# Designing a minibinder against bacteriophage Mu Gp36

The target, bacteriophage Mu Gp36: MAFITNNSTVLSFAEYQDVLDADQRLFEANEGLTDDVIETVLIRSTERILSQIKHSDWWRDLYIKTTVNPVLRNRSDVPDVDATRIVSRPHDFTDLCVFYAMYFYILPKIADFSKEDNAERAKIGYYQGKYQNLFDELINAGDWYDVSGNGTITGDEKYPGNYMLKRVR

The starting minibinder: SSEWEEVTLEEAIEILSEDTGDSEEKIREDIEFIGPDRVINFLLLGGMYIMLLIYKKSDEDEETYYRIRKLN

In silico complex, binder last:
């Protein structure tokens, strides 16, 4: 699945159909979840994912390792993630976007929190868990960001997550 | 602290904006999309905070409760 772009800018990792494929019954029961609403949510979810990557230790370490004379005076010195340089694992980023949209935006909007056994409420934890597991997997793999900008991932552009467990003696 | 603190909506927006690096306007848009009277028990943030937005939803309950917890 290719990312959704506008003038070479990545707008979204996912489209409306990807959310439908994940949970068709949800949309049959909730007519207010139109394709325009969902597409807006997916764009926002993509922005949230890029922000979460930007604020990770992995991204900070990548910036330090790959930048001549890096500046680290404050949070804004770390550059934004360039989504056009995500050149591997497109299905994983699509899934990440769908999971985020479901747990953070869609299900919270429609769930009935007055009922402890409400099906939509239970799904929030499911998608949040899937999101976090996949996010950690992508960070640990570190094999999908095109640092050089040449369109491919060379062996020296693989940066496995730096937060791997340290041995404590 | 690691304990839940009750906050106003404006305080929650300010804290979340600082934590995520997003503008207060974007944070407010997210909360308004979800609905401040229907928002889930928690938001998981990639920064230093988890916020649970707790609403009582009934015909007779007009109060909205906001709580936030700082990750250590």
């Amino acid at each position: 699945m290719a990312f959704i772009t506008n003038n070479s800018t990545v707008l979204s990792f996912a489209e409306y159909q990807d959310v439908l494929d994940a949970d068709q019954r949800l949309f049959e029961a909730n007519e207010g979840l139109t394709d325009d609403v969902i597409e807006t949510v997916l764009i926002r979810s993509t922005e949230r994912i890029l922000s979460q990557i930007k604020h990770s230790d992995w991204w900070r370490d990548l910036y330090i390792k790959t930048t001549v004379n890096p500046v680290l005076r404050n949070r804004s010195d770390v550059p934004d993630v360039d989504a056009t340089r995500i050149v591997s694992r497109p299905h994983d980023f699509t899934d990440l976007c769908v999971f985020y949209a479901m747990y953070f935006y869609i299900l919270p909007k429609i769930a009935d929190f007055s009922k402890e056994d409400n099906a939509e409420r239970a799904k929030i934890g499911y998608y949040q868990g899937k999101y976090q597991n996949l996010f950690d997997e992508l960070i640990n793999a570190g094999d999908w960001y095109d640092v050089s900008g040449n369109g491919t991932i060379t062996g020296d552009e693989k940066y496995p997550g730096n937060y791997m467990l340290k041995r404590v003696r | 602290s690691s304990e839940w603190e009750e906050v106003t909506l404006e305080e929650a927006i300010e804290i979340l904006s600082e934590d995520t690096g997003d503008s207060e306007e974007k944070i407010r848009e997210d909360i308004e999309f979800i609905g401040p009277d229907r928002v889930i028990n928690f938001l998981l943030l990639g920064g230093m905070y988890i916020m649970l937005l707790i609403y009582k939803k009934s015909d007779e309950d007009e109060e909205t409760y906001y709580r936030i917890r700082k990750l250590n």

Every structure and outcome here reflects a prediction model's view of the interface, and none was measured in a lab.

## 1. Ile40→Gly

Ile40→Gly, in the binder's first strand, was predicted to bind worse than the start. Ile40 had no consistent target contact, yet the variant could not be placed reliably. Contacts did not explain this, though flexible glycine may have loosened the strand.

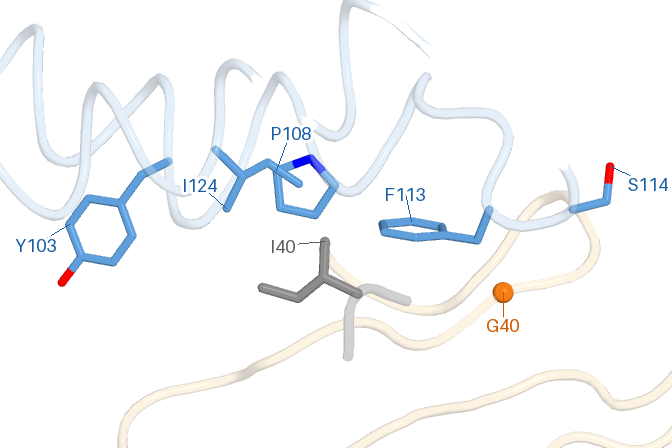
Ile40→Gly overlaid on the earlier pose, with the old side chain gray, the new residue orange, and target residues including Tyr103 and Phe113 blue. In every panel, a dashed line is a polar contact in that particular model; some don't hold up in repeat predictions, and the text doesn't count them.

## 2. Lys26→Met

With Lys26→Met, in the second helix, predicted binding was essentially unchanged, and the start remained the current lead. Lysine had formed a salt bridge with target Glu47 but sat against positively charged Arg44. Methionine rested on Arg44 and Arg48, so losing an attraction and a repulsion may have balanced out.

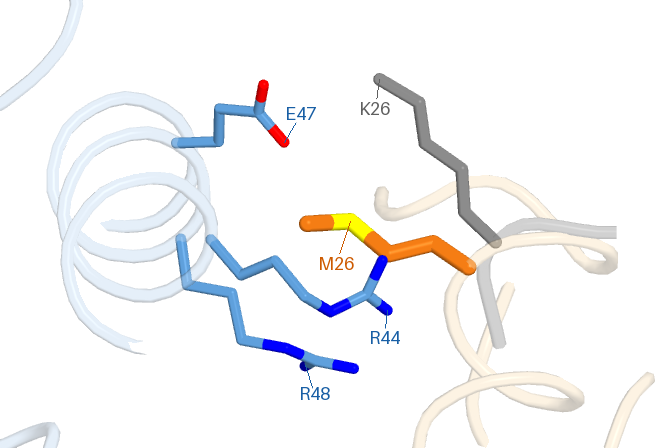
Lys26→Met beside target Arg44, Glu47 and Arg48.

## 3. Val39→Glu

Val39→Glu, in the first strand, scored about level with the start and was set aside. Valine had only grazed target Phe113, whereas glutamate lay against it and paired with Arg121. The cost of burying a charge may have offset the new contacts.

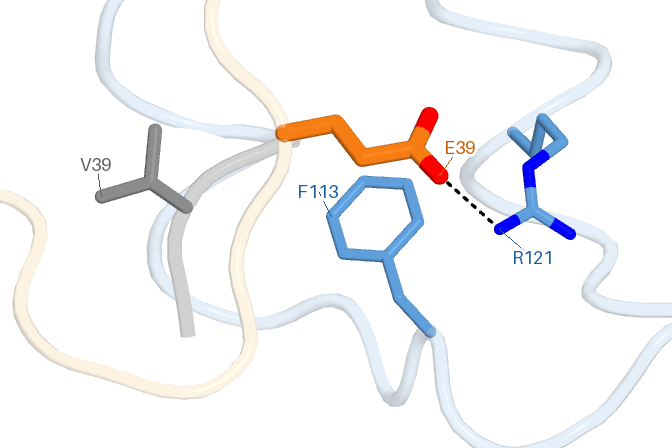
Val39→Glu with target Phe113 and Arg121.

## 4. Asp22→Leu

The loop mutation Asp22→Leu was favored by the calculation and became the current lead. It traded salt bridges with target Arg44 and Arg48 for packing against Arg48, whose hydrocarbon stem can accommodate a nonpolar neighbor. Elsewhere, binder Asp37 gained a backbone hydrogen bond with target Phe113, which may also have helped.

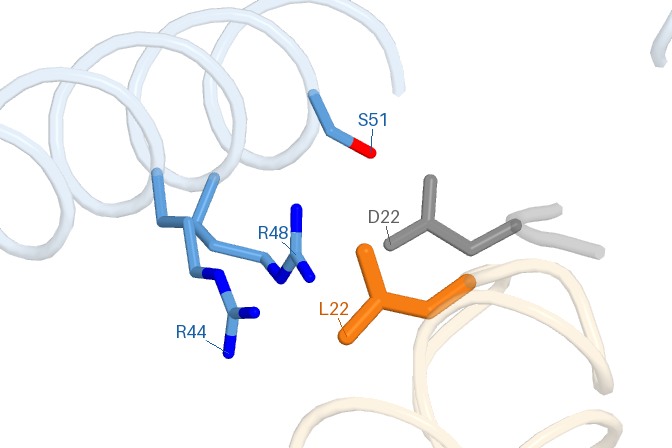
Asp22→Leu near target Arg44, Arg48 and Ser51.

## 5. Val39→Gly

Val39→Gly scored below the current lead. Valine now rested against target Phe113, and glycine left the binder's position uncertain. The mutation probably cost both that contact and some strand rigidity.

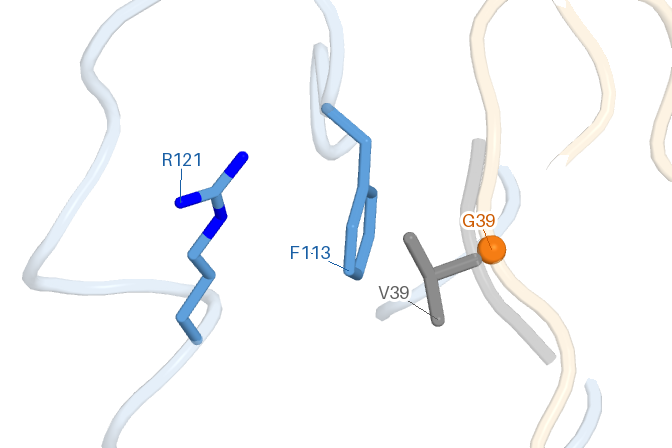
Val39→Gly beside target Phe113 and Arg121.

## 6. Leu43→Ile

Leu43→Ile was expected to reduce affinity sharply. This first-strand leucine had nestled against target Tyr103, Gln128 and Tyr131, while isoleucine yielded no dependable complex. The two are the same size, but isoleucine branches nearer the backbone, suggesting that shape mattered here.

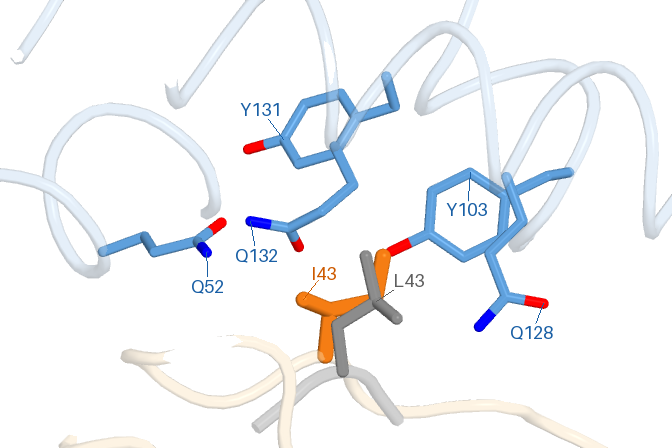
Leu43→Ile among target residues including Tyr103, Gln128 and Tyr131.

## 7. Gly47→Ser

The calculation disfavored Gly47→Ser, in the second strand. Glycine had just brushed target Gln132, and with serine the model found no convincing binding arrangement. Perhaps there was little room for a side chain, or the backbone needed glycine's freedom.

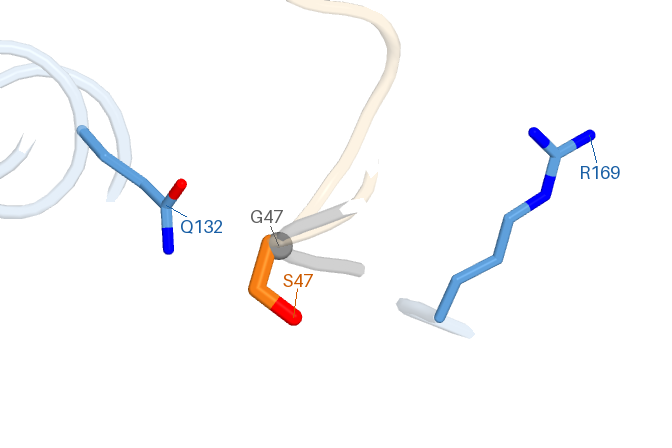
Gly47→Ser near target Gln132 and Arg169.

## 8. Lys26→Met

Lys26→Met, now tried alongside Leu22, was predicted to bind far better and was carried forward. In this background, lysine had pressed against like-charged target Arg48 with no compensating bridge to Glu47. Methionine kept the packing without the repulsion and added a backbone hydrogen bond to Arg48, which also gained a salt bridge with binder Glu29.

The same mutation had been neutral in variant 2, so its value depended on position 22. Removing the binder's acidic Asp22 plausibly made the lysine a liability.

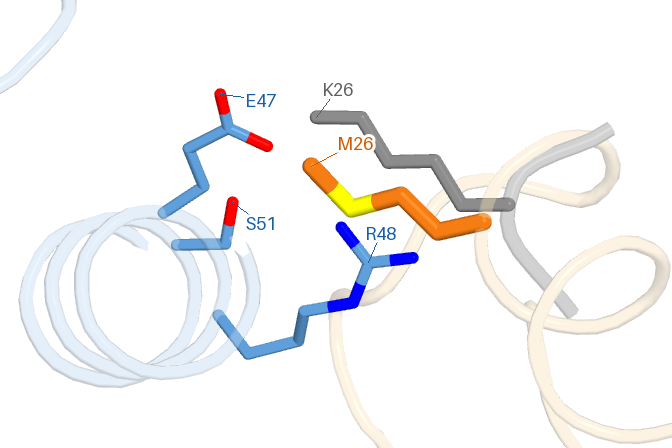
Lys26→Met with target Glu47, Arg48 and Ser51.

## 9. Val39→Met

Val39→Met made little difference to predicted binding and was not kept. Both side chains leaned on target Phe113, and the longer methionine found no additional partner.

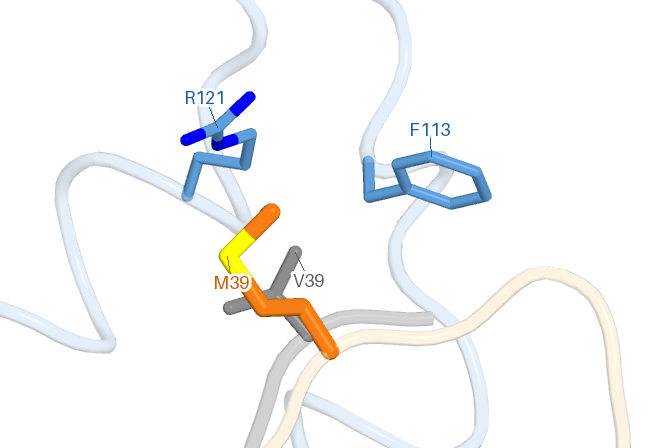
Val39→Met next to target Phe113 and Arg121.

## 10. Phe33→Glu

Predicted binding was greatly reduced by Phe33→Glu, in the second helix. Phenylalanine had contacted target Val41, Tyr105 and Lys109, and the glutamate variant could not be positioned with confidence. A carboxylate was probably a poor match for this largely nonpolar patch.

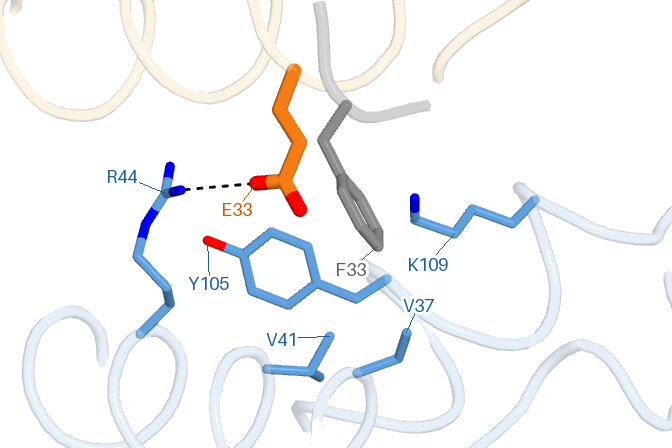
Phe33→Glu among target residues including Val41, Tyr105 and Lys109.

## 11. Ile34→Leu

Ile34→Leu scored about the same as the current lead, which stayed in place. Isoleucine had only skimmed the target from the second helix, while leucine settled against target Tyr105, Pro108 and Lys109. However, binder Val39 and Leu53 lost contact with target Phe113, possibly cancelling the gain.

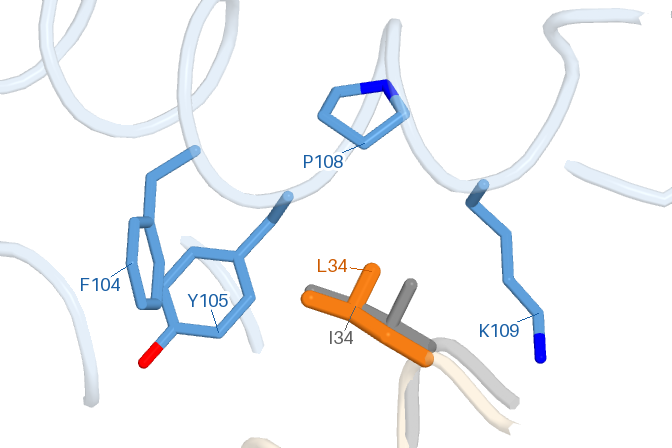
Ile34→Leu with target Phe104, Tyr105, Pro108 and Lys109.

## 12. Phe33→Ile

Phe33→Ile was strongly disfavored by the calculation. Isoleucine still touched target Tyr105 but met Arg44 in place of Val41. Binder Met26 and Glu29 also lost their polar links to target Arg48. Hydrophobicity alone was apparently not enough: the ring may have helped seat the whole helix.

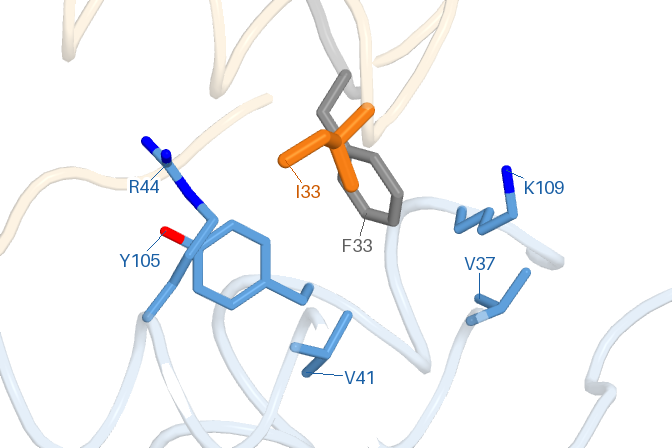
Phe33→Ile near target residues including Val41, Arg44 and Tyr105.

## 13. Val39→Glu/Ile40→Met/Leu45→Pro

Val39→Glu/Ile40→Met/Leu45→Pro was expected to enhance affinity, and all three first-strand mutations entered the current lead. Glu39 kept the contact with target Phe113 and added a salt bridge to Arg121. Met40 lay against target Phe104, as isoleucine had by this stage. Pro45 gave up leucine's contacts with target His55, Ser56 and Phe135.

No single mutation could take the credit, particularly as Val39→Glu alone had been neutral in the starting design.

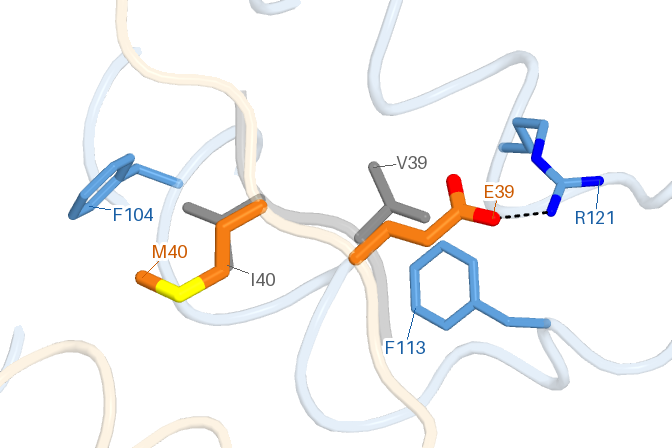
Val39→Glu and Ile40→Met with target Phe104, Phe113 and Arg121.

## 14. Met26→Trp/Phe33→Tyr/Arg38→Tyr

Met26→Trp/Phe33→Tyr/Arg38→Tyr scored far below the current lead. Met26 had lain along target Glu47 and Arg48, Phe33 had covered its nonpolar patch, and Arg38 had hydrogen-bonded to the target backbone at Lys109 and Ala111. The variant gave no trustworthy complex. Added bulk or lost hydrogen bonds could have been responsible, but the effects could not be separated.

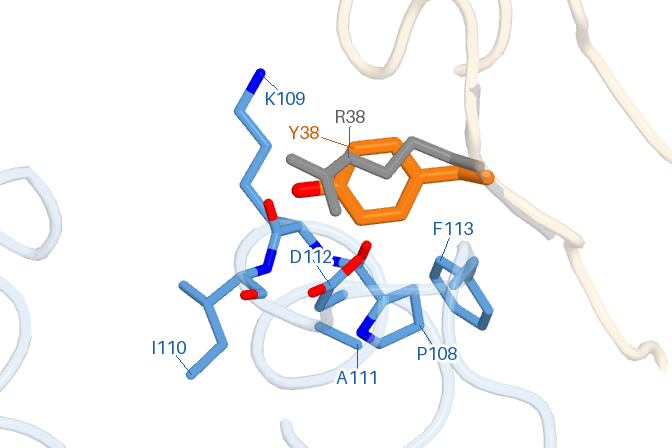
Arg38→Tyr overlaid on the earlier pose, beside target Pro108 through Phe113.

## 15. Ile34→Pro

Ile34→Pro was predicted to bind much worse. Isoleucine's contact with target Tyr105 disappeared, as did hydrogen bonds from binder Phe33 and Arg38 to target Lys109. Proline lacks a backbone amide hydrogen and likely distorted the helix, disturbing its neighbors.

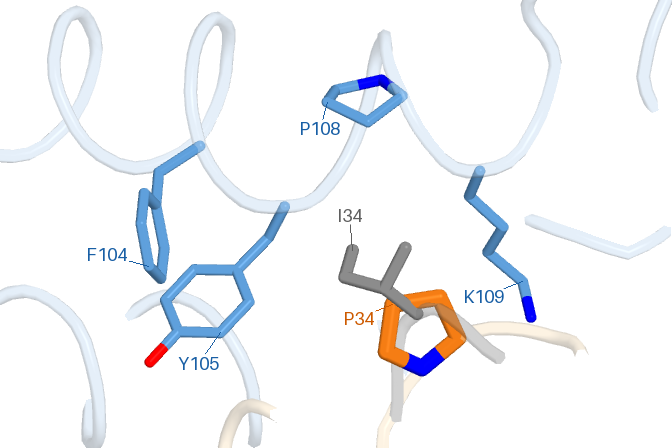
Ile34→Pro beside target Phe104, Tyr105, Pro108 and Lys109.

## 16. Ile34→Arg

Ile34→Arg reduced predicted binding. Arginine exchanged the contact with target Tyr105 for packing against Pro108 and a hydrogen bond to the Phe104 backbone. These may not have repaid the cost of placing a positive charge on a nonpolar surface near target Lys109.

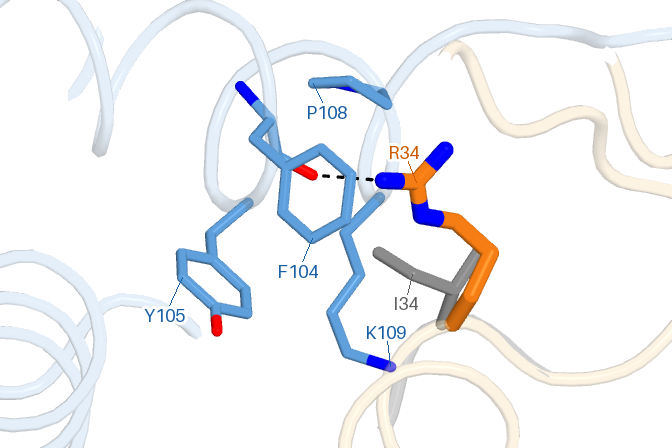
Ile34→Arg near target Phe104, Tyr105, Pro108 and Lys109.

## 17. Asp30→Phe

The calculation heavily disfavored Asp30→Phe, in the second helix. Aspartate had formed a salt bridge with target Arg48 and a hydrogen bond to Tyr105 while tucked against Phe104. The bulkier phenylalanine could make neither bond, which may explain why no reliable placement emerged.

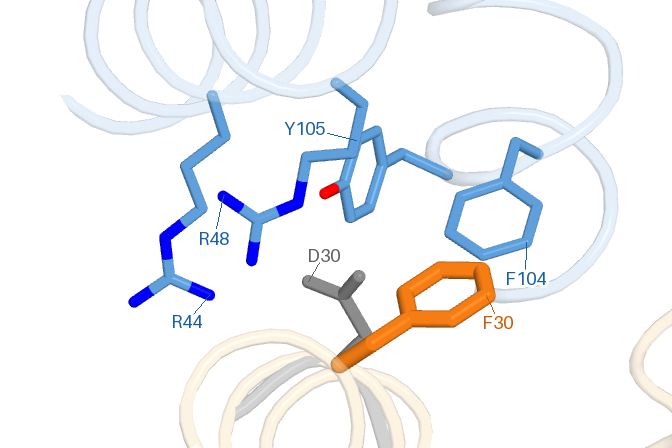
Asp30→Phe overlaid on the earlier pose, with target Arg44, Arg48, Phe104 and Tyr105.

## What Gp36 wants from a binder

Variant 13 was the best overall and was predicted to bind far better than the start. It carried Asp22→Leu/Lys26→Met/Val39→Glu/Ile40→Met/Leu45→Pro.

Its sequence: SSEWEEVTLEEAIEILSEDTGLSEEMIREDIEFIGPDREMNFLLPGGMYIMLLIYKKSDEDEETYYRIRKLN

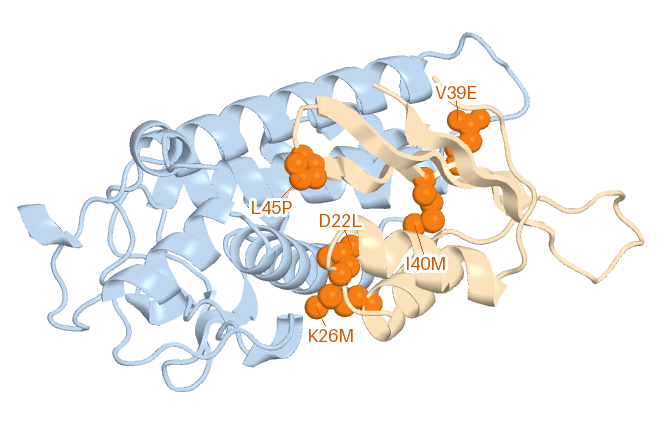
The final complex, with the target pale blue, the binder pale orange and side chains that differ from the start as orange spheres.

Around target Arg48, the predictions favored nonpolar Leu22 and Met26 on the binder, with acidic Glu29 and Asp30 meeting the charge. They preferred phenylalanine at binder position 33, against target Val37, Val41, Tyr105 and Lys109, and either isoleucine or leucine at 34.

Along the binder's first strand, Arg38 hydrogen-bonded to the target backbone, Met40 and Phe42 covered target Phe104, and Leu43 fitted against target Tyr103, Gln128 and Tyr131. Position 39 accepted valine, methionine or glutamate against target Phe113.

The predictions argued against glycine at binder positions 39 and 40, serine at 47, proline or arginine at 34, glutamate at 33, phenylalanine at 30, and lysine at 26 once Leu22 was present. Even isoleucine was strongly disfavored at 33 and 43, where the target appeared to need a particular shape as well as a nonpolar side chain.